The surface that this nanobody covers on protein-L-isoaspartate O-methyltransferase from Acetobacteraceae is assembled from several parts of the chain: an extended stretch near the N-terminus, the helix after it, a run of helix, loop and strand further along, and a loop near the C-terminus. Nothing here was measured: the structures and the effects on binding all come from a predictive model.

Target sequence: MDEDERPMNFADARKWMVDGQIRPNKVTDLRISNAMLELPRHLFVPPAQAPRAHADEDVPLGNGRVLMQPMMQARLVQLAEVREGESVLILGAGTGYLAALIARLGARVTAVENDASLIALGRKALAETSVAPGTLQLVEGVLAEGGPAGTTYDVIVIEGEVQFIPTAVSDRLAEGGRLVAVCRKPGRAGAAVLGRRAGGTFSVTEVFDCTTAPLPGFTPEPSFAL

Starting nanobody: QVQLQESGGGLVQPGGSLRLSCAASGRISSSDIMSWFRQAPGKEREFVATAYGSRRPTFYADSVQGRFTVSRDNAKNTVYLQMNSLKPEDTAVYYCAILIKLGRYSTEVYWGQGTQVTVSS

This is the structural model for those sequences.
């Protein structure tokens, strides 16, 4: 019987998403696919968007913001190589779906979002979501300032497309840490990037083609004169 | 501009059936998503069912799966909701919605005015 002819519910949609989008596309970390099977993704979008929450596309959240395409979220998390017990900063957390995913990997997550309506939707969704107490904080803040002052992180995720990574953000990455983001330089297609701090130096490598909605608040630096 | 008009609501006894219709006018594509939602007094609007305009599975909230059937007539730009085995908990205003993609990262949602369904002995 053709799967396209059967009625579906949200649990069916999660299974379809993982089997059709996640497992086939180089996501081999079973922690990620298992978390995506369990997390109620439809609650992390506006109600009108629920029927497309599991589709292979960015899901609009309003005001130019999106919940990133499932495969791209999974690949970015895998690229970050999150380990149990690590501290993770997420900038542009939206409604907190990715934050909940990473918390289920055993990380301690600080998720920063500047849009109060997205935070409100996210807190409501998280209240219906099984995440270990004390492992995830969704906080309102200025995204380009790099989270709460005086703290460094083992992993930083910038959840949206940016033209550059501000020094205020990269300075928050601990030695040996990883930063993942979607970067689009002017005149080029976007790419997923991996940043690393080693020997006090922060360096960035493009890893695979990736585009998503621009993340507000990452304004380009002024031109430099010589 | 899109306008939606629901019809077919009414009063019915528990175990009864009703069939709702929602006709859309204006610029509609087969790729636009037509859905049913409902709102009981004092509760938030909740998803009920979706019929996609292409060869995709029909989609239902857990609370109505097996009792409700959604279908779509693309030629008439009309979506239907057949509601069987109705329960008092199904009492609500039922809204039709259409989600239209405006750009790569943006959509617009249009809502009908709603039709009352009351399930009471």
């Amino acid at each position: 019987m053709d799967e396209d002819e059967r009625p579906m519910n949200f649990a069916d949609a999660r299974k379809w998403m993982v089997d059709g989008q996640i497992r086939p596309n180089k996501v081999t970390d079973l922690r990620i696919s298992n978390a995506m099977l369990e997390l109620p993704r439809h609650l992390f979008v506006p109600p009108a968007q629920a029927p497309r929450a599991h589709a292979d596309e960015d899901v609009p959240l309003g005001n130019g913001r999106v919940l990133m395409q499932p495969m791209m979220q999974a690949r970015l998390v895998q690229l970050a190589e999150v380990r149990e017990g690590e501290s993770v900063l997420i900038l542009g957390a939206g409604t907190g779906y990715l934050a909940a995913l990473i918390a289920r990997l055993g990380a301690r997550v600080t998720a920063v979002e500047n849009d109060a309506s997205l935070i409100a939707l996210g807190r409501k969704a998280l209240a219906e979501t099984s995440v270990a107490p004390g492992t995830l904080q969704l906080v309102e803040g200025v995204l380009a300032e790099g989270g709460p002052a005086g703290t460094t992180y083992d992993v930083i995720v910038i959840e949206g497309e940016v033209q550059f990574i501000p020094t205020a953000v990269s300075d928050r990455l601990a030695e040996g840490g990883r930063l993942v983001a979607v970067c689009r330089k002017p005149g080029r297609a976007g790419a997923a990037v991996l940043g690393r701090r080693a020997g006090g130096t922060f360096s960035v490598t493009e890893v695979f083609d990736c585009t998503t909605a621009p993340l507000p608040g990452f304004t380009p630096e002024p031109s430099f004169a010589l | 501009q899109v306008q939606l008009q629901e019809s077919g609501g009414g009063l019915v006894q528990p175990g009864g059936s009703l069939r709702l219709s929602c006709a859309a006018s204006g610029r509609i594509s087969s790729s636009d998503i037509m859905s049913w939602f409902r709102q009981a007094p004092g509760k938030e609007r909740e998803f009920v069912a979706t019929a996609y305009g292409s060869r995709r599975p029909t989609f239902y909230a857990d609370s109505v799966q097996g009792r409700f059937t959604v279908s779509r007539d693309n030629a008439k730009n009309t979506v239907y909701l057949q509601m069987n085995s109705l329960k008092p908990e199904d009492t609500a205003v039922y809204y039709c919605a259409i989600l239209i993609k405006l750009g790569r990262y943006s959509t617009e949602v249009y809502w009908g005015q709603g039709t009352q369904v009351t399930v009471s002995s």

Both chains are numbered sequentially, without an antibody numbering scheme. At the outset, the binder's CDR2 and adjoining framework lie along target P7 to F10 and against P51, while CDR3 reaches from target A48 to A213. Each variant is made from the running best and compared with it, and edits always name binder residues.

P57K replaces a CDR2 proline that rests against target D4 and M8. The variant is expected to bind about as well as the start, which remains the running best. The lysine only grazes target D4, M8 and W16, and its charge finds no steady partner.

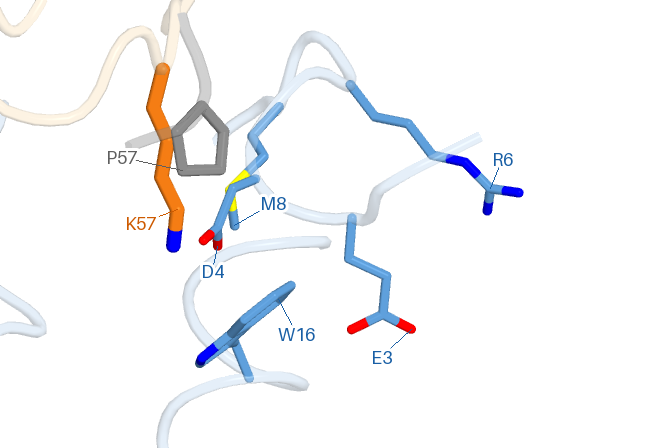
P57K near target D4, M8 and W16, with the old side chain gray, the new one orange and target residues blue. Throughout, dashed lines are the polar contacts of just the one model drawn; a bond that most other predictions lack is treated as absent in the text.

Y52F removes the hydroxyl from a CDR2 tyrosine that hydrogen-bonds to the backbone of target P51. This variant is expected to be a stronger binder and becomes the running best. The phenylalanine only brushes that proline, so the contacts do not explain the gain, though the hydrogen bond appears dispensable.

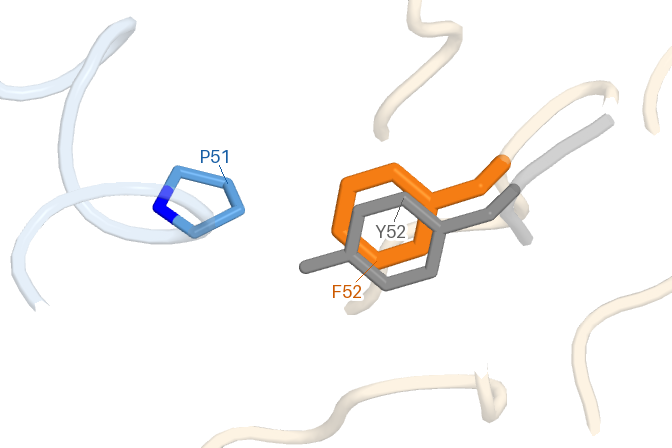
Y52F beside target P51.

In CDR3, L99F enlarges a leucine lying against target A48, Q49 and R52. A much weaker binder is expected. The model cannot place the nanobody reliably, perhaps because a rigid ring does not fit the leucine's space.

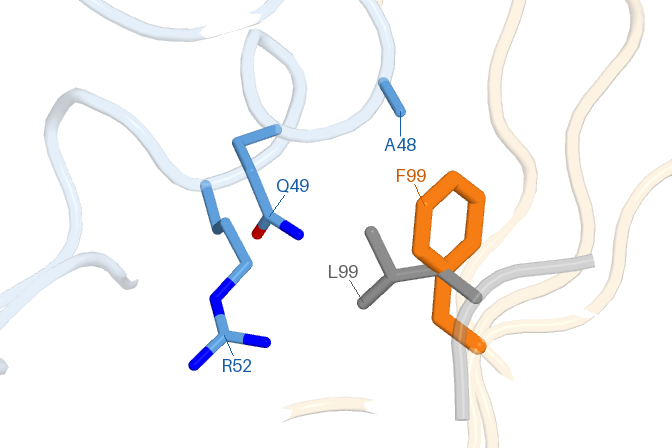
L99F with target A48, Q49 and R52.

P57Q+L99E puts polar residues in place of that leucine and of the proline, which in the running best meets target D4, E5 and M8. The pair is expected to make a weaker binder. The glutamine hydrogen-bonds to the backbone of target R6 and touches M8, while the glutamate hydrogen-bonds to target Q49 and forms a salt bridge with R52. However, binder F59 loses target N9 and F10. The new polar bonds may not repay the lost packing, but neither edit can be blamed alone.

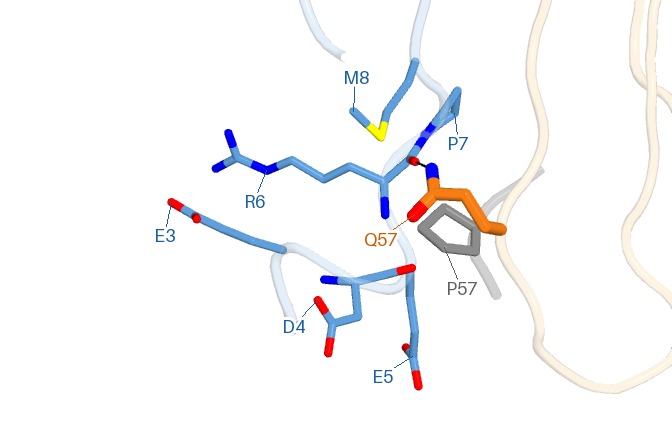
P57Q beside target E3 through M8.

I33Q+S35I changes CDR1, where the isoleucine leans on target R52 and the serine just reaches target P51. The result is expected to be a far weaker binder, and no dependable arrangement of the complex emerges. Either losing the nonpolar contact or crowding the serine's position could be responsible.

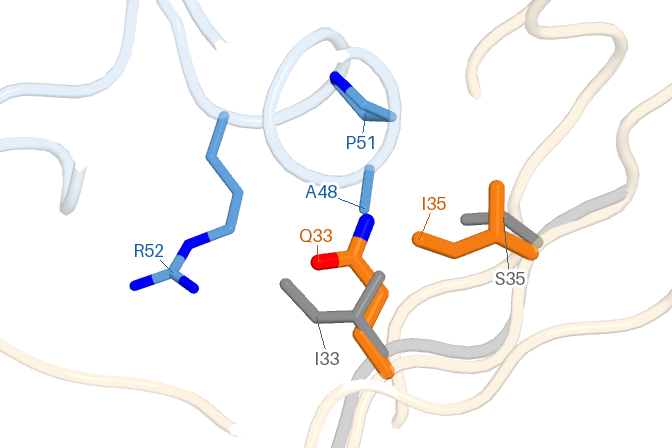
I33Q+S35I near target A48, P51 and R52.

F52M exchanges the CDR2 ring that brushes target P51 for a flexible chain. The expectation is a weaker binder. Methionine makes fuller contact with the proline, yet binder P57 loses target D4 and binder F59 loses target N9 and F10. The ring may matter more for supporting CDR2 than for touching the target.

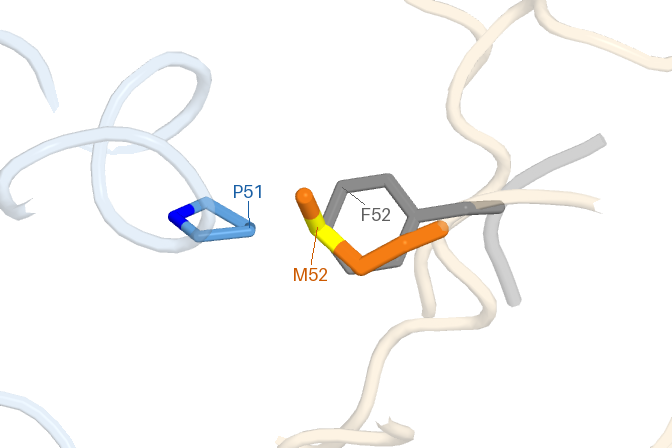
F52M beside target P51.

I33K+K101T alters the isoleucine against target R52 and a CDR3 lysine that sits near the same arginine while forming a salt bridge with target E57. This variant is expected to be a much weaker binder. Its placement is too uncertain to read contacts from. Plausibly, moving a positive charge to position 33 keeps a repulsion with the arginine while giving up the salt bridge.

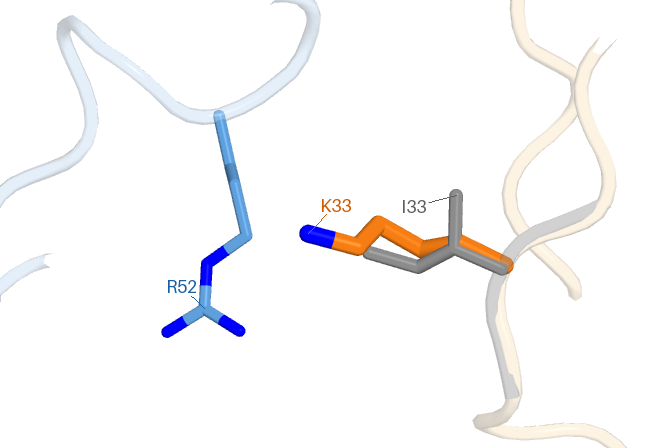
I33K, laid onto the earlier design's pose, beside target R52.

T107Q lengthens a CDR3 threonine that hydrogen-bonds to target Q49 and sits against target P60. It is expected to give a weaker binder. Glutamine keeps both interactions and adds packing with that Q49, but binder P57 loses target D4. The local contacts offer no explanation, although a longer side chain might nudge the whole nanobody.

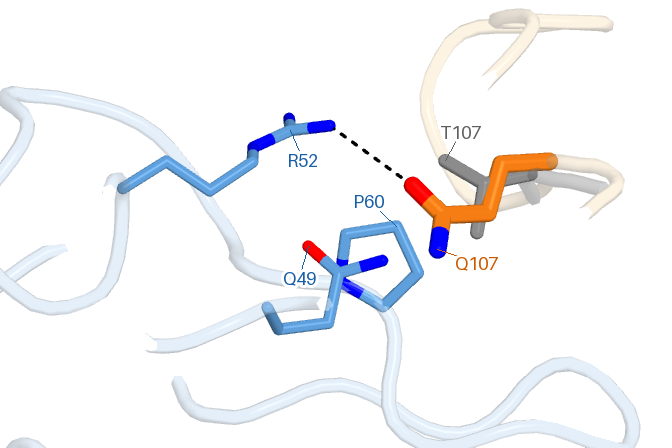
T107Q with target Q49, R52 and P60.

T107F places an aromatic ring at the same site between target Q49 and P60. Here too a weaker binder is expected. The ring spreads over target P46, Q49, P60 and L61, but the hydrogen bond disappears. Binder K101 also loses its salt bridge to target E57, binder Y105 leaves target D58, and binder F59 leaves target N9. The bulk seems to displace its neighbours.

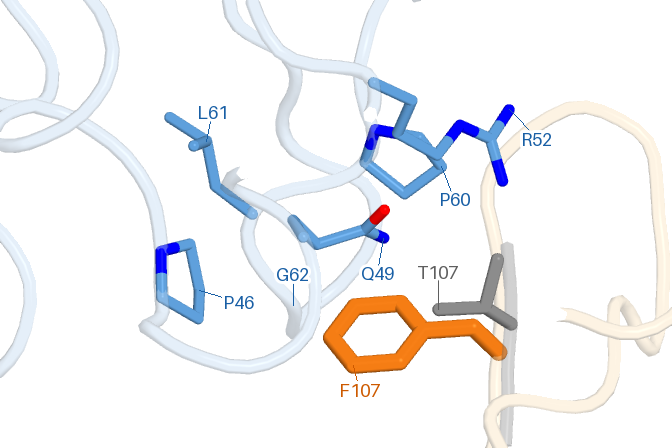
T107F among target P46, Q49, P60 and L61.

P57F brings a ring to the CDR2 position where proline meets target D4, E5 and M8. The variant is expected to be a stronger binder and takes over as the running best. Phenylalanine lies against target R6 and M8. Binder R56 and T58 gain backbone hydrogen bonds with target R6, and that threonine also meets target E5, while binder D62 loses its packing with target N9. The ring probably helps CDR2 pair with the target's strand. Removing proline seems insufficient by itself, since lysine brings no gain.

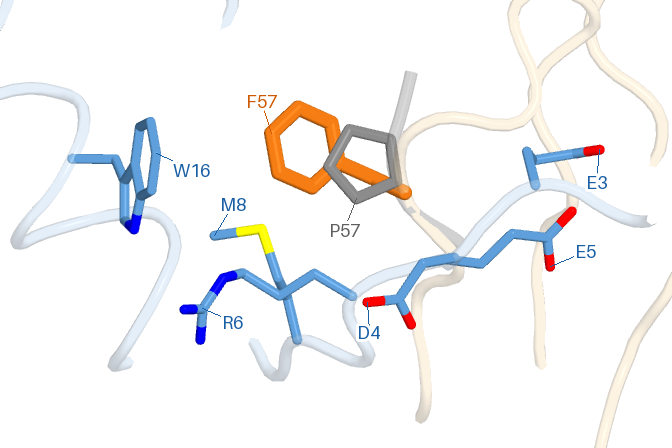
P57F with target D4, E5, R6, M8 and W16.

Y105F+T107D changes the threonine by target Q49 and P60 together with a CDR3 tyrosine, which covers target D58, V66 and T212 to P214 and hydrogen-bonds to the backbone of T212. Together they are expected to yield a stronger binder, and both are carried forward. Phenylalanine keeps most of the packing but gives up the hydrogen bond and target P214. Aspartate preserves the threonine's contacts and adds a salt bridge with target R52, while binder R104 gains a hydrogen bond to target T211. A short acid beside the arginine is an appealing explanation, but neither edit is tested alone.

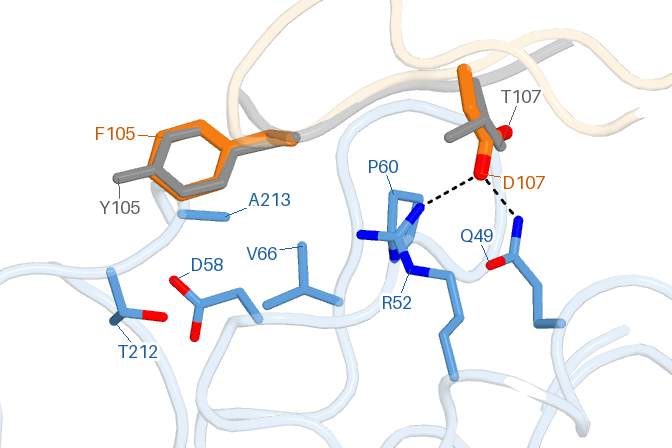
Y105F+T107D with target Q49, R52, D58, P60, V66, T212 and A213.

F105M replaces the ring now covering target D58, V66, T212 and A213. This is expected to be a weaker binder. Methionine reaches target V66, A213 and P214 but misses D58 and T212, suggesting that a flat ring spans this patch better.

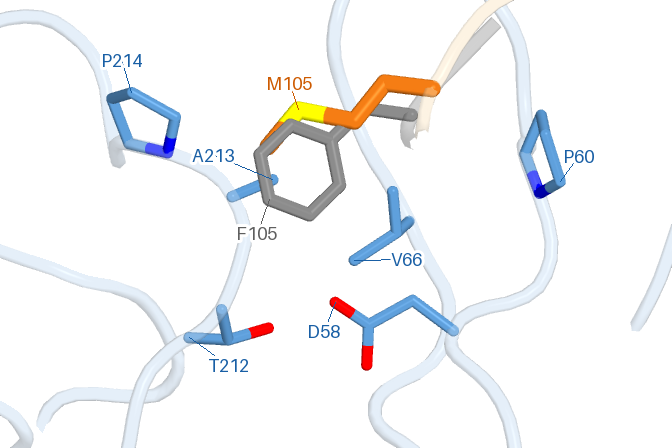
F105M with target D58, V66 and T212 to P214.

I33F+S35N enlarges the CDR1 residues that lean on target R52 and graze target P51. A far weaker binder is expected. The new residues touch the same partners in much the same way, so the contacts leave the drop unexplained. Strain within the nanobody is one possibility.

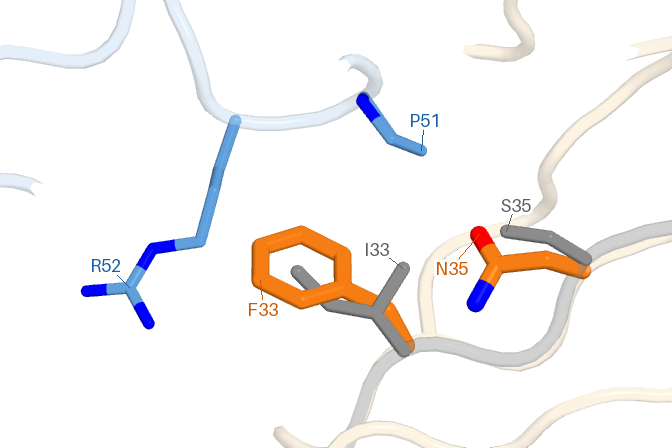
I33F+S35N beside target P51 and R52.

F105A cuts the ring over target D58, V66, T212 and A213 down to a methyl group. The variant is expected to be a weaker binder. Alanine touches only target G64. Binder K101 settles against target R52, and binder R104 against target D58 and T212, but this apparently cannot replace the ring's coverage.

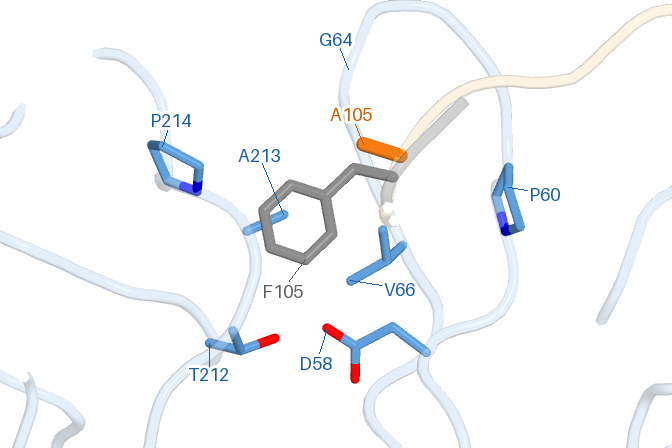
F105A with target D58, G64, V66, T212 and A213.

R104Q+F105R changes that same ring and the adjacent arginine, which forms a salt bridge with target D58 and hydrogen-bonds to target T211. The expected result is a weaker binder. The new arginine takes over the salt bridge and lies along target V66, T212 and A213, but the glutamine finds no lasting partner and binder L99 loses target R52. Shifting the charge seems to leave one residue doing the work of both.

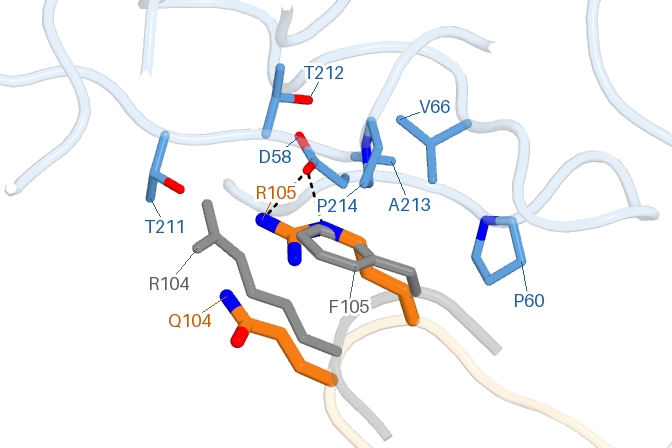
R104Q+F105R with target D58, V66, T211, T212 and A213.

T58D+S106Y alters a CDR2 threonine that touches target E5 and pairs through its backbone with target R6 and M8, along with a CDR3 serine that skims target P60. This is expected to be a much weaker binder. Aspartate keeps only the bond to target M8, binder R56 loses its backbone bond to target R6, and tyrosine meets target G64. An acid near the target's D4 and E5 may peel the strand pairing apart, though the bulky tyrosine could also contribute.

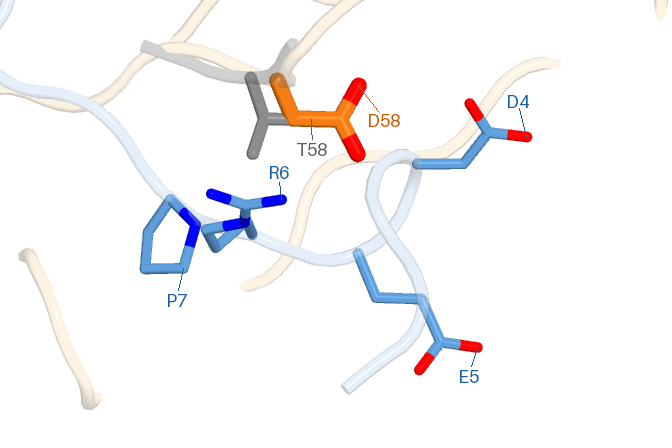
T58D beside target D4, E5, R6 and P7.

The best design overall carries Y52F+P57F+Y105F+T107D. It is expected to be a far stronger binder than the start, and its interface is predicted with confidence.

Final nanobody: QVQLQESGGGLVQPGGSLRLSCAASGRISSSDIMSWFRQAPGKEREFVATAFGSRRFTFYADSVQGRFTVSRDNAKNTVYLQMNSLKPEDTAVYYCAILIKLGRFSDEVYWGQGTQVTVSS

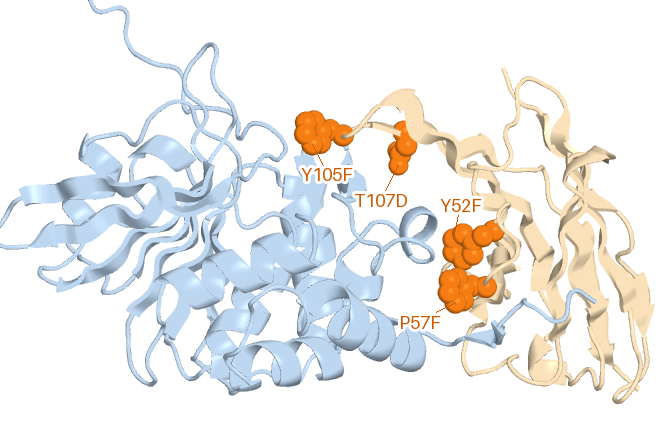
The final complex, with the target pale blue, the binder pale orange and the side chains that differ from the start as orange spheres.

Against this target, the predictions favor backbone pairing of binder positions 56, 58 and 60 with target R6 and M8, supported by phenylalanine at binder 57 and 52. The unedited binder F37, F47 and F59 cover nonpolar surface around target P47, A48, F10 and P51. In CDR3, they favor an aromatic ring at 105 over target V66 and A213, a short polar residue at 107, with aspartate well placed for target R52, and retention of binder K101 and R104 opposite target E57 and D58.

The predictions also favor keeping binder I33, S35, L99 and T58, although most evidence for these comes from paired edits. They argue against extra bulk at binder 99 or 107, against flexible or tiny replacements for the rings at 52 and 105, and against new local contacts that come at the cost of the CDR2 packing or strand pairing.